Side-chain swaps in a minibinder against a Bacteroidota sorting domain protein

The starting design is a 63-residue minibinder that lays two helices and a loop against the strands and neighbouring loops of its target, a secretion system C-terminal sorting domain-containing protein from unclassified Bacteroidota. All structures and outcomes here are computed rather than measured.

Target sequence: MTDPCFNYTGVEENVSGTEDFSIFPNPTNGIFLIKSNNGINEIKIYNVLGEKIYKIKDCKQMKSIEINLSYYPKGVYFVKINDNNKIYTQKILIK

Starting design: DEELDEELYRELKKEAKEKRKKLKKKGYDDEEIGERMKGIEDVVENNFSPSIVKRFREFIKSL

This is the structural model for those sequences.
């Protein structure tokens, strides 16, 4: 039987994308920029209770979008970004 | 980075503790509180490293 642990090469990722996504500043005062090398199609943001508090659809594969959550309570939020191929999640702290 | 994740985790613990305290003040019993806290546990499980998830589970048990 073949041992599955050996697939590890599997990372030919070379990728390049340096960090396919980045969100800054983090921590933030509520205003932050999301950048993506692959483009962004949809953004969803959730609070710590799992409630979706913000959503943008049809972002047209833009590579950079500014979000303003300065009117929301301070705390931890989770940003899910869909580029039509993968979904990425990043945590942010609004202080 | 790891320093940011620790800061995020520390804030998350504060939010969890405050949520539980608020529910107790409203008179919910431990079972109802546990169900309402489940969303936070799910979020931690899906968004943090396994080591942080283990630490959060211990923290919730200690409450």
């Amino acid at each position: 039987m073949t041992d599955p642990c050996f697939n590890y090469t599997g990372v030919e990722e070379n990728v390049s994308g340096t960090e396919d996504f980045s969100i800054f500043p983090n921590p933030t005062n509520g205003i932050f920029l999301i950048k993506s090398n692959n483009g962004i199609n949809e953004i969803k943001i959730y609070n710590v209770l799992g409630e979706k508090i913000y959503k943008i659809k049809d972002c047209k594969q833009m590579k950079s979008i500014e979000i303003n959550l300065s009117y929301y309570p301070k705390g931890v939020y989770f940003v899910k970004i869909n580029d039509n191929n993968k979904i990425y999640t990043q945590k942010i702290l609004i202080k | 980075d790891e320093e940011l994740d620790e800061e995020l985790y520390r804030e998350l613990k504060k939010e969890a503790k405050e949520k539980r305290k608020k529910l107790k003040k409203k008179g919910y019993d431990d079972e109802e509180i546990g169900e309402r806290m489940k969303g936070i546990e799910d979020v931690v499980e899906n968004n943090f490293s396994p080591s942080i998830v283990k630490r959060f589970r211990e923290f919730i048990k200690s409450l």

On binder helix 1, Leu4 rests against target Asn26 and Pro27, while Asp5 and Glu7 form salt bridges with target Lys91 and Lys95, respectively. Binder Leu8, Glu11, Leu12 and Glu15 cover a nonpolar stretch that includes target Val48, Val76 and Leu93, and Glu15 hydrogen-bonds to the Val76 backbone. Binder Lys19 meets target Leu49, as does Ile40 of helix 2. Val43 and Asn47 of that helix, with Phe48 in the following loop, gather around target Phe78. Each variant is made from the best design so far, called the parent sequence.

1. Binding to the target after Glu11→Leu and Lys19→Gln is predicted to be reduced. In the parent, binder Glu11 lies against target Val76 and Leu93, and Lys19 against target Leu49. Leucine looks compatible with such nonpolar neighbours, but the variant has no reliable pose, so contacts cannot explain the loss. Neither swap is kept.

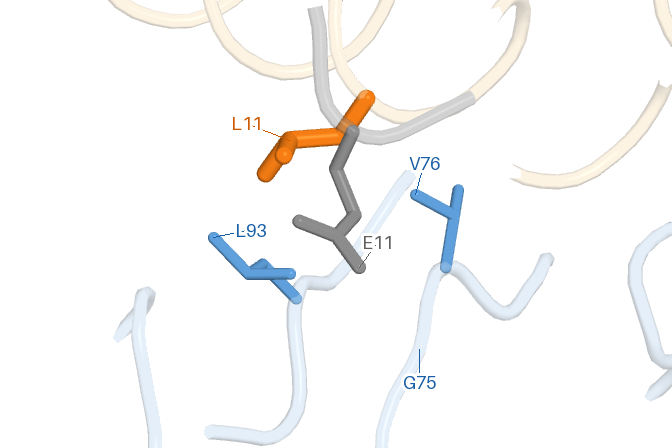
Glu11→Leu, with the old side chain in gray, the new one in orange, and target Gly75, Val76 and Leu93 in blue. Only one of the repeated predictions is pictured each time, with dashes for its possible hydrogen bonds; some don't hold up in repeat predictions, and the text doesn't count them.

2. Once Glu11→Arg and Phe48→Met are made, the binder is expected to grip the target more loosely than the parent sequence does. Arginine reverses the charge beside target Val76 and Leu93, and methionine removes the ring that lay against target Phe78 and Lys91. Either could be costly, and the variant's placement is too uncertain to show new contacts. The parent stands.

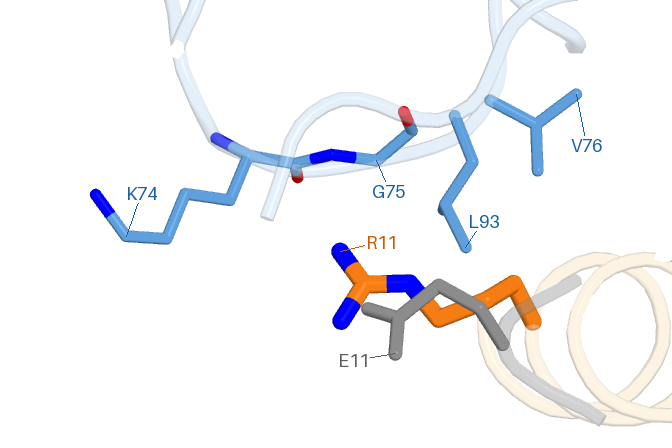
Glu11→Arg beside target Lys74, Gly75, Val76 and Leu93.

3. Leu4→Gly, Glu11→Arg and Leu12→Asp, applied together, yield a looser predicted binder. No dependable pose emerges. Glycine removes the side chain that met target Asn26 and Pro27 and tends to destabilize helices, while aspartate puts a charge where Leu12 touched target Val48. Lost nonpolar contact is a plausible cause, though the charge reversal at position 11 may contribute. The swaps are dropped.

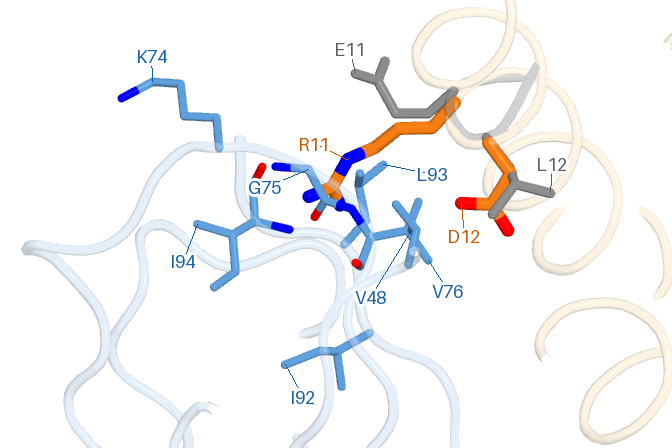
Glu11→Arg and Leu12→Asp, laid onto the parent's pose, near target Val48, Val76 and Leu93.

4. Engineered into the parent sequence, Glu7→Gln, Glu11→Met and Glu15→Ala loosen modelled binding. All three remove negative charge from helix 1. Glutamine cannot keep the salt bridge to target Lys95, and alanine has no side-chain group to bond with the target Val76 backbone. These losses may outweigh anything methionine offers target Val76 and Leu93, but the variant cannot be placed with confidence. The starting design remains the parent.

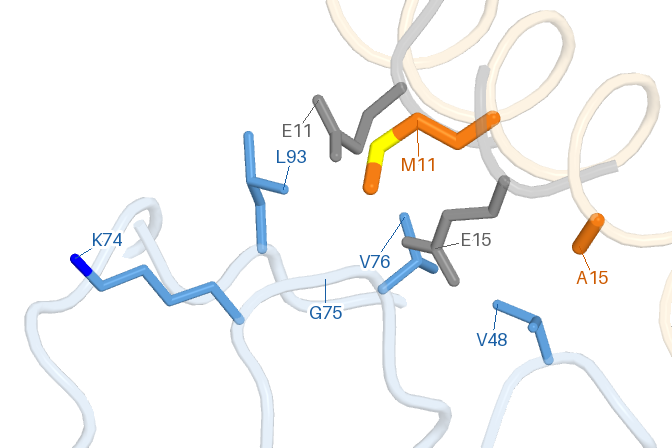
Glu11→Met and Glu15→Ala with target Val48, Gly75, Val76 and Leu93.

5. Predicted binding after Leu4→Tyr and Leu12→Val is improved. Binder Tyr4 keeps the contact with target Asn26 and Pro27 and adds a hydrogen bond to Asn26. Binder Val12 still meets target Val48 and now touches Val76 too. A ring probably suits the proline-containing loop, and a compact branched side chain may fit better between the target valines, though the two effects are not separated. Both swaps are carried forward.

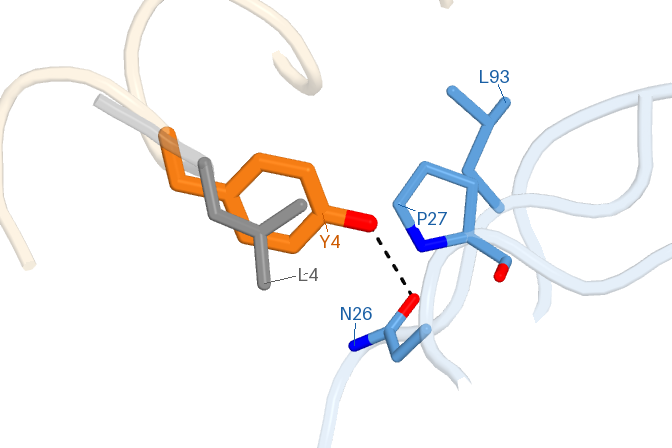
Leu4→Tyr beside target Asn26, Pro27 and Leu93.

6. Once Phe48→Tyr is made, the binder is predicted to hold the target far more loosely than the parent sequence does. Binder Phe48 sits against target Phe78 and Lys91, and with just a hydroxyl added, the model finds no trustworthy pose. The site may lack room for that group, or may bury it without a hydrogen-bond partner. Phe48 stays.

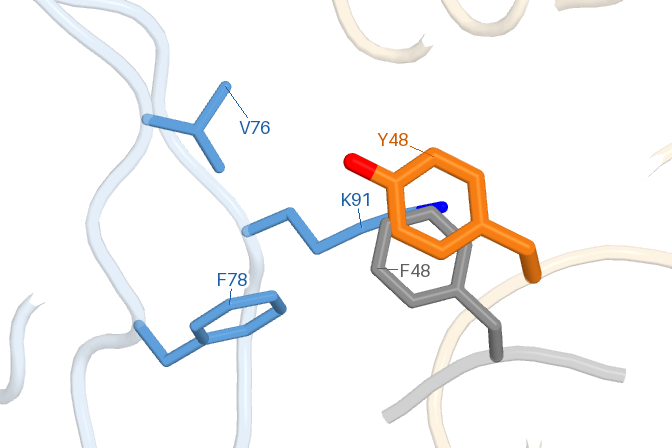
Phe48→Tyr with target Val76, Phe78 and Lys91.

7. Tyr4→Phe, Glu15→Gln and Asn47→Phe yield a looser binder in the computation. Binder Phe4 touches target Asn26 and Leu93 but loses the Asn26 hydrogen bond and the Pro27 contact. Gln15 keeps target Val48 while losing Gly75 and the bond to the Val76 backbone. Binder Phe47 retains the asparagine's contacts with target Phe78 and Lys91 and adds Val79 and Thr89. The wider contact apparently fails to offset the losses, and the set is discarded.

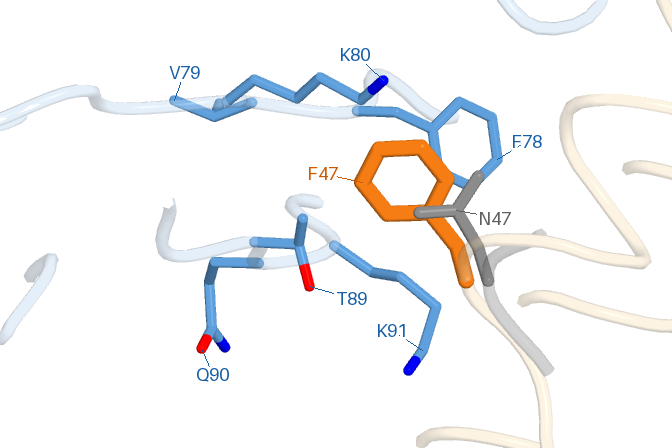
Binder Asn47→Phe near target Phe78, Val79, Thr89 and Lys91.

8. Introduced into the parent sequence, Lys19→Arg tightens predicted binding. Both side chains reach from helix 1 to target Leu49, so the contacts do not explain the gain. Arginine's broad, flat end may cover the leucine better, but that is an inference. Arg19 joins the parent.

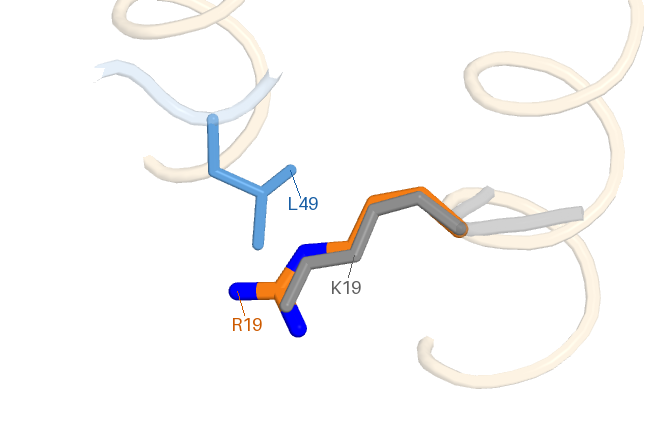
Lys19→Arg beside target Leu49.

9. Computed binding after Tyr4→Lys, Leu8→Arg and Arg19→Val is greatly reduced. Lysine replaces the tyrosine that bonded to target Asn26, arginine puts a positive charge where Leu8 met target Lys91 and Leu93, and valine may be too short to reach target Leu49. Repulsion from Lys91 is plausible, but no reliable pose is available to check it. None of the swaps is retained.

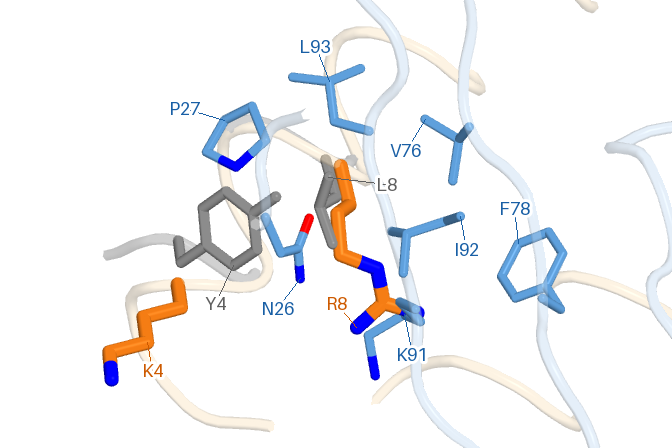
Leu8→Arg and Tyr4→Lys, overlaid on the parent's pose, with target Asn26, Pro27, Lys91 and Leu93.

10. With Glu15→Leu and Phe48→Asp in place, the binder is expected to grip much more weakly than the parent sequence. Its position on the target becomes uncertain. Leucine's side chain cannot reproduce the bond from Glu15 to the target Val76 backbone, and aspartate offers target Phe78 a small charged group in place of a ring. The result fits the sensitivity of binder position 48 in variant 6, though both swaps may matter. The parent is unchanged.

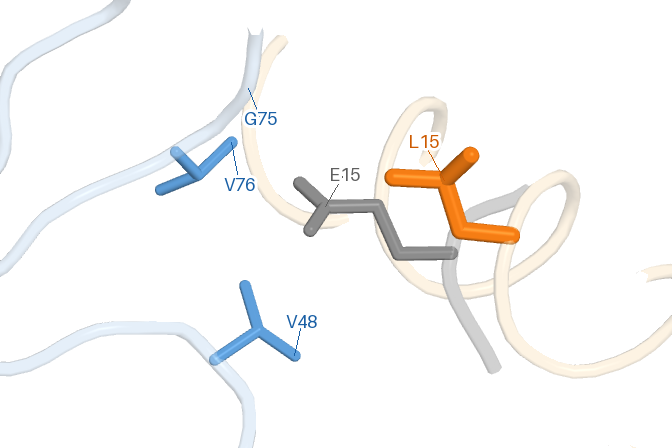
Glu15→Leu, laid onto the parent's pose, beside target Val48, Gly75 and Val76.

11. Glu15→Gln and Val43→Thr, applied to the parent, yield a tighter predicted binder. Here Gln15 preserves both the contact with target Val48 and the bond to the Val76 backbone. On helix 2, Thr43 keeps valine's contacts with target Val48 and Phe78 and adds hydrogen bonds to the backbone of target Val48 and Gly50. Threonine supplies a hydroxyl in nearly the same shape, which could explain the gain, although it is not tested alone. Both swaps are kept.

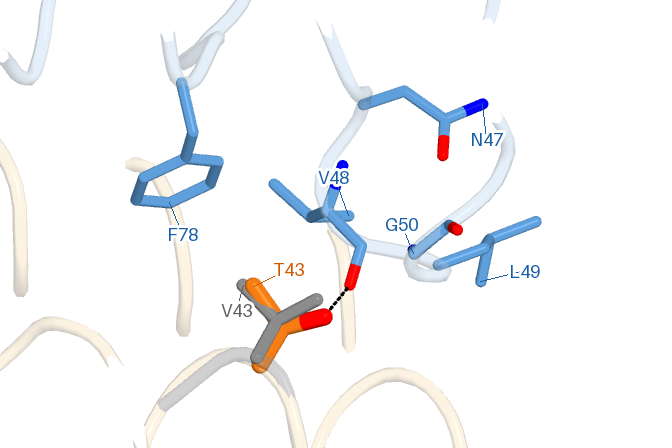
Val43→Thr with target Val48, Leu49, Gly50 and Phe78.

12. Built into the parent sequence, Tyr4→Phe, Asp5→Glu and Ile40→Val tighten modelled binding. Binder Phe4 gives up the hydrogen bond to target Asn26 but stays against Asn26 and Pro27 and gains Leu93. Glu5 maintains the salt bridge to target Lys91, and Val40 still meets target Val48 and Leu49. Added nonpolar contact or a better-placed salt bridge may help, but no swap can be singled out. All three go forward. Phe4 and Gln15 both appeared in variant 7, so a losing combination need not rule out its members.

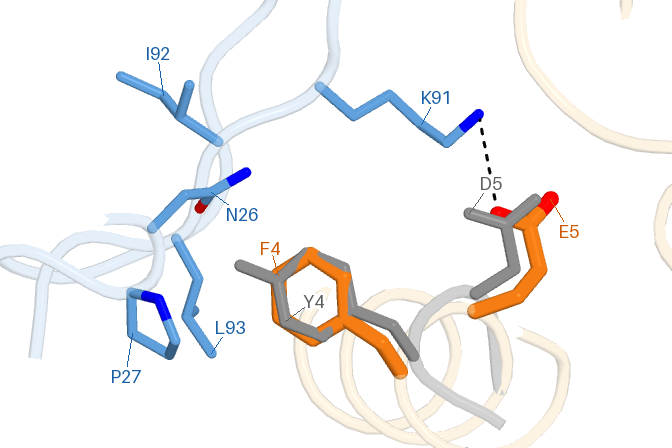
Tyr4→Phe and Asp5→Glu near target Asn26, Pro27, Lys91 and Leu93.

13. Binding after Phe4→Glu is predicted to be reduced. The ring lay across target Asn26, Pro27 and Leu93, whereas glutamate finds no lasting partner. Farther away, binder Val40 loses its contact with target Val48. This single swap suggests that position 4 needs nonpolar bulk, which a flexible, charged side chain supplies poorly. Phe4 is retained.

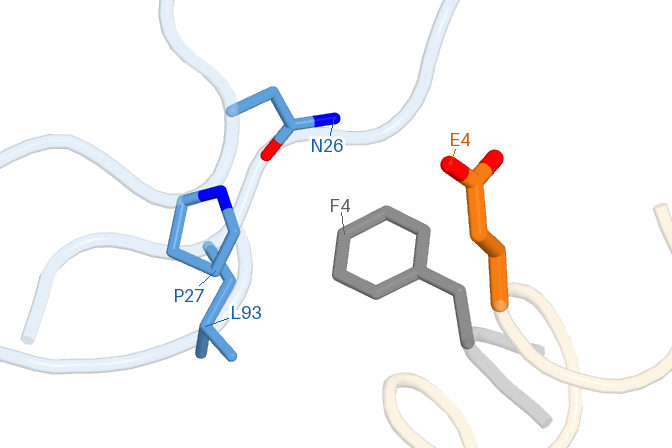
Phe4→Glu beside target Asn26, Pro27 and Leu93.

14. Once Glu11→Asp is made, the binder is expected to grip about as tightly as the parent sequence does. The shorter side chain leaves target Leu93, stays on Val76, and gains Gly75 and a hydrogen bond to the Val76 backbone. Meanwhile binder Gln15 loses its own bond to that backbone, and binder Val12 loses contact with Val76. Gains and losses seem to cancel, and the parent keeps Glu11.

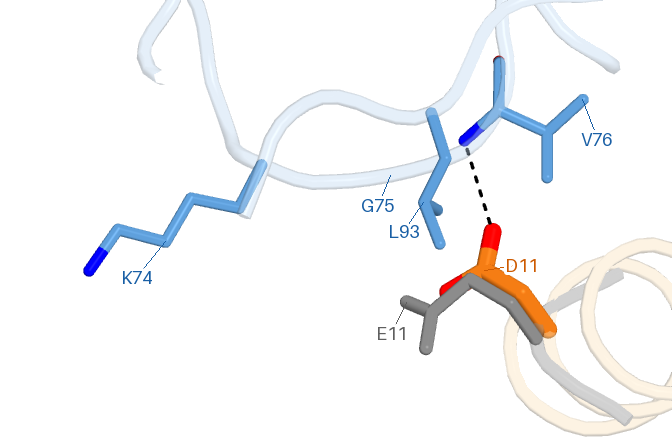
Glu11→Asp with target Lys74, Gly75, Val76 and Leu93.

15. Glu5→Trp and Phe48→Met together yield a far looser predicted binder. Tryptophan cannot form the salt bridge to target Lys91, and methionine takes away the ring beside target Phe78 and Lys91. Disturbing both of these partners of the lysine may account for the size of the drop, though the variant has no dependable pose. Both swaps are dropped.

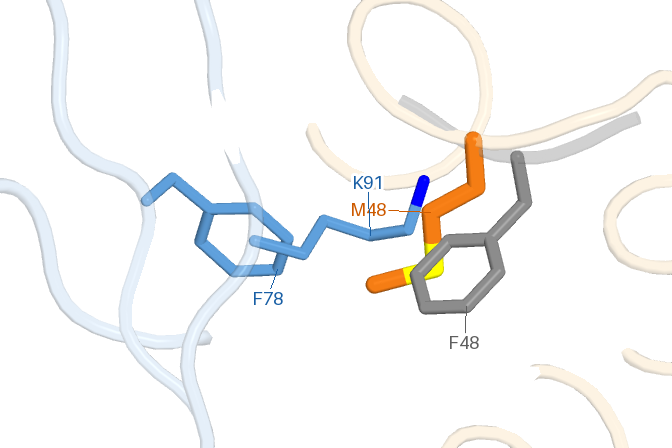
Phe48→Met, overlaid on the parent's pose, beside target Phe78 and Lys91.

16. Engineered into the parent sequence, Val12→Leu and Asn47→Phe sharply loosen computed binding. Binder Leu12 keeps target Val48 but loses Val76. Binder Phe47 retains target Phe78 and the backbone hydrogen bond with Lys91, and adds Lys80 and Thr89. Elsewhere on helix 2, Thr43 gains a contact with target Gly50, but Val40 separates from target Val48 and Leu49. The larger side chains may shift that helix on the target. Neither is kept.

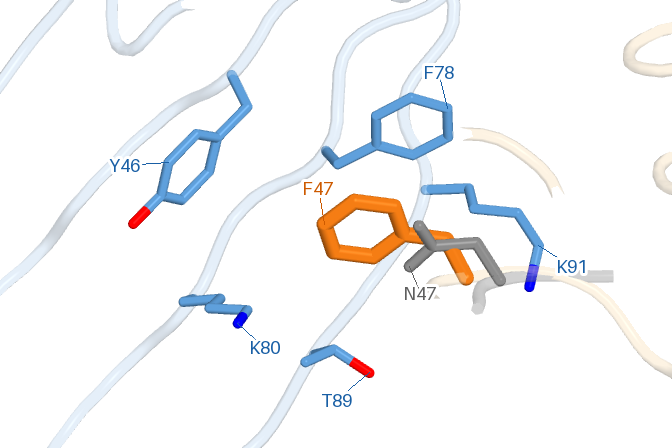
Binder Asn47→Phe near target Phe78, Lys80, Thr89 and Lys91.

The best design overall is variant 12, which has a confidently modelled interface and is predicted to bind far better than the starting design. It differs from the start by Leu4→Phe, Asp5→Glu, Leu12→Val, Glu15→Gln, Lys19→Arg, Ile40→Val and Val43→Thr.

Final design: DEEFEEELYREVKKQAKERRKKLKKKGYDDEEIGERMKGVEDTVENNFSPSIVKRFREFIKSL

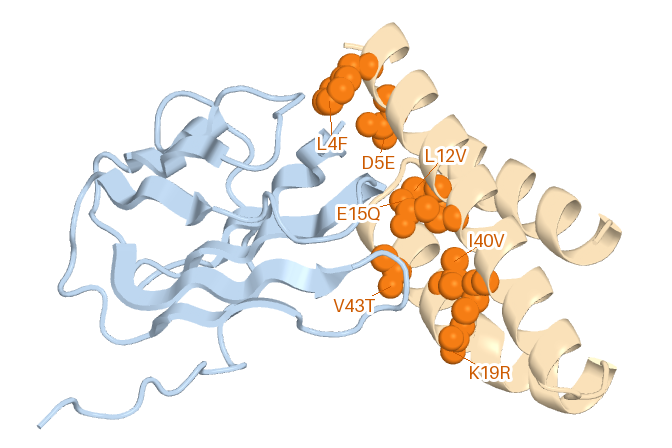
The whole final complex, with the target in pale blue, the binder in pale orange, and side chains that differ from the start as orange spheres.

The predictions favor a binder that covers this target's nonpolar surface with closely fitting side chains. That means an aromatic ring at binder position 4 against target Asn26 and Pro27, leucine at 8 against Val76 and Leu93, and compact valines at 12 and 40 around target Val48. Arginine is preferred to lysine at 19, beside target Leu49. Binder position 48 favors phenylalanine against target Phe78 and Lys91, where even tyrosine is strongly disfavored.

The favored polar contacts come from acids at binder positions 5 and 7, paired with target Lys91 and Lys95, and from binder Gln15 and Thr43, bonded to the target backbone at Val76 and at Val48 and Gly50, respectively. Binder Asn47 adds a backbone hydrogen bond with target Lys91, and position 11 accepts glutamate or aspartate about equally.

The clearest things to avoid are replacing binder Phe48 and putting an acid at position 4. On weaker evidence, drawn only from combined swaps, the predictions also disfavor charge at 8 or 12, loss of the acids at 5, 7 and 11, a nonpolar side chain at 15, and phenylalanine at 47, even though it touches more of the target.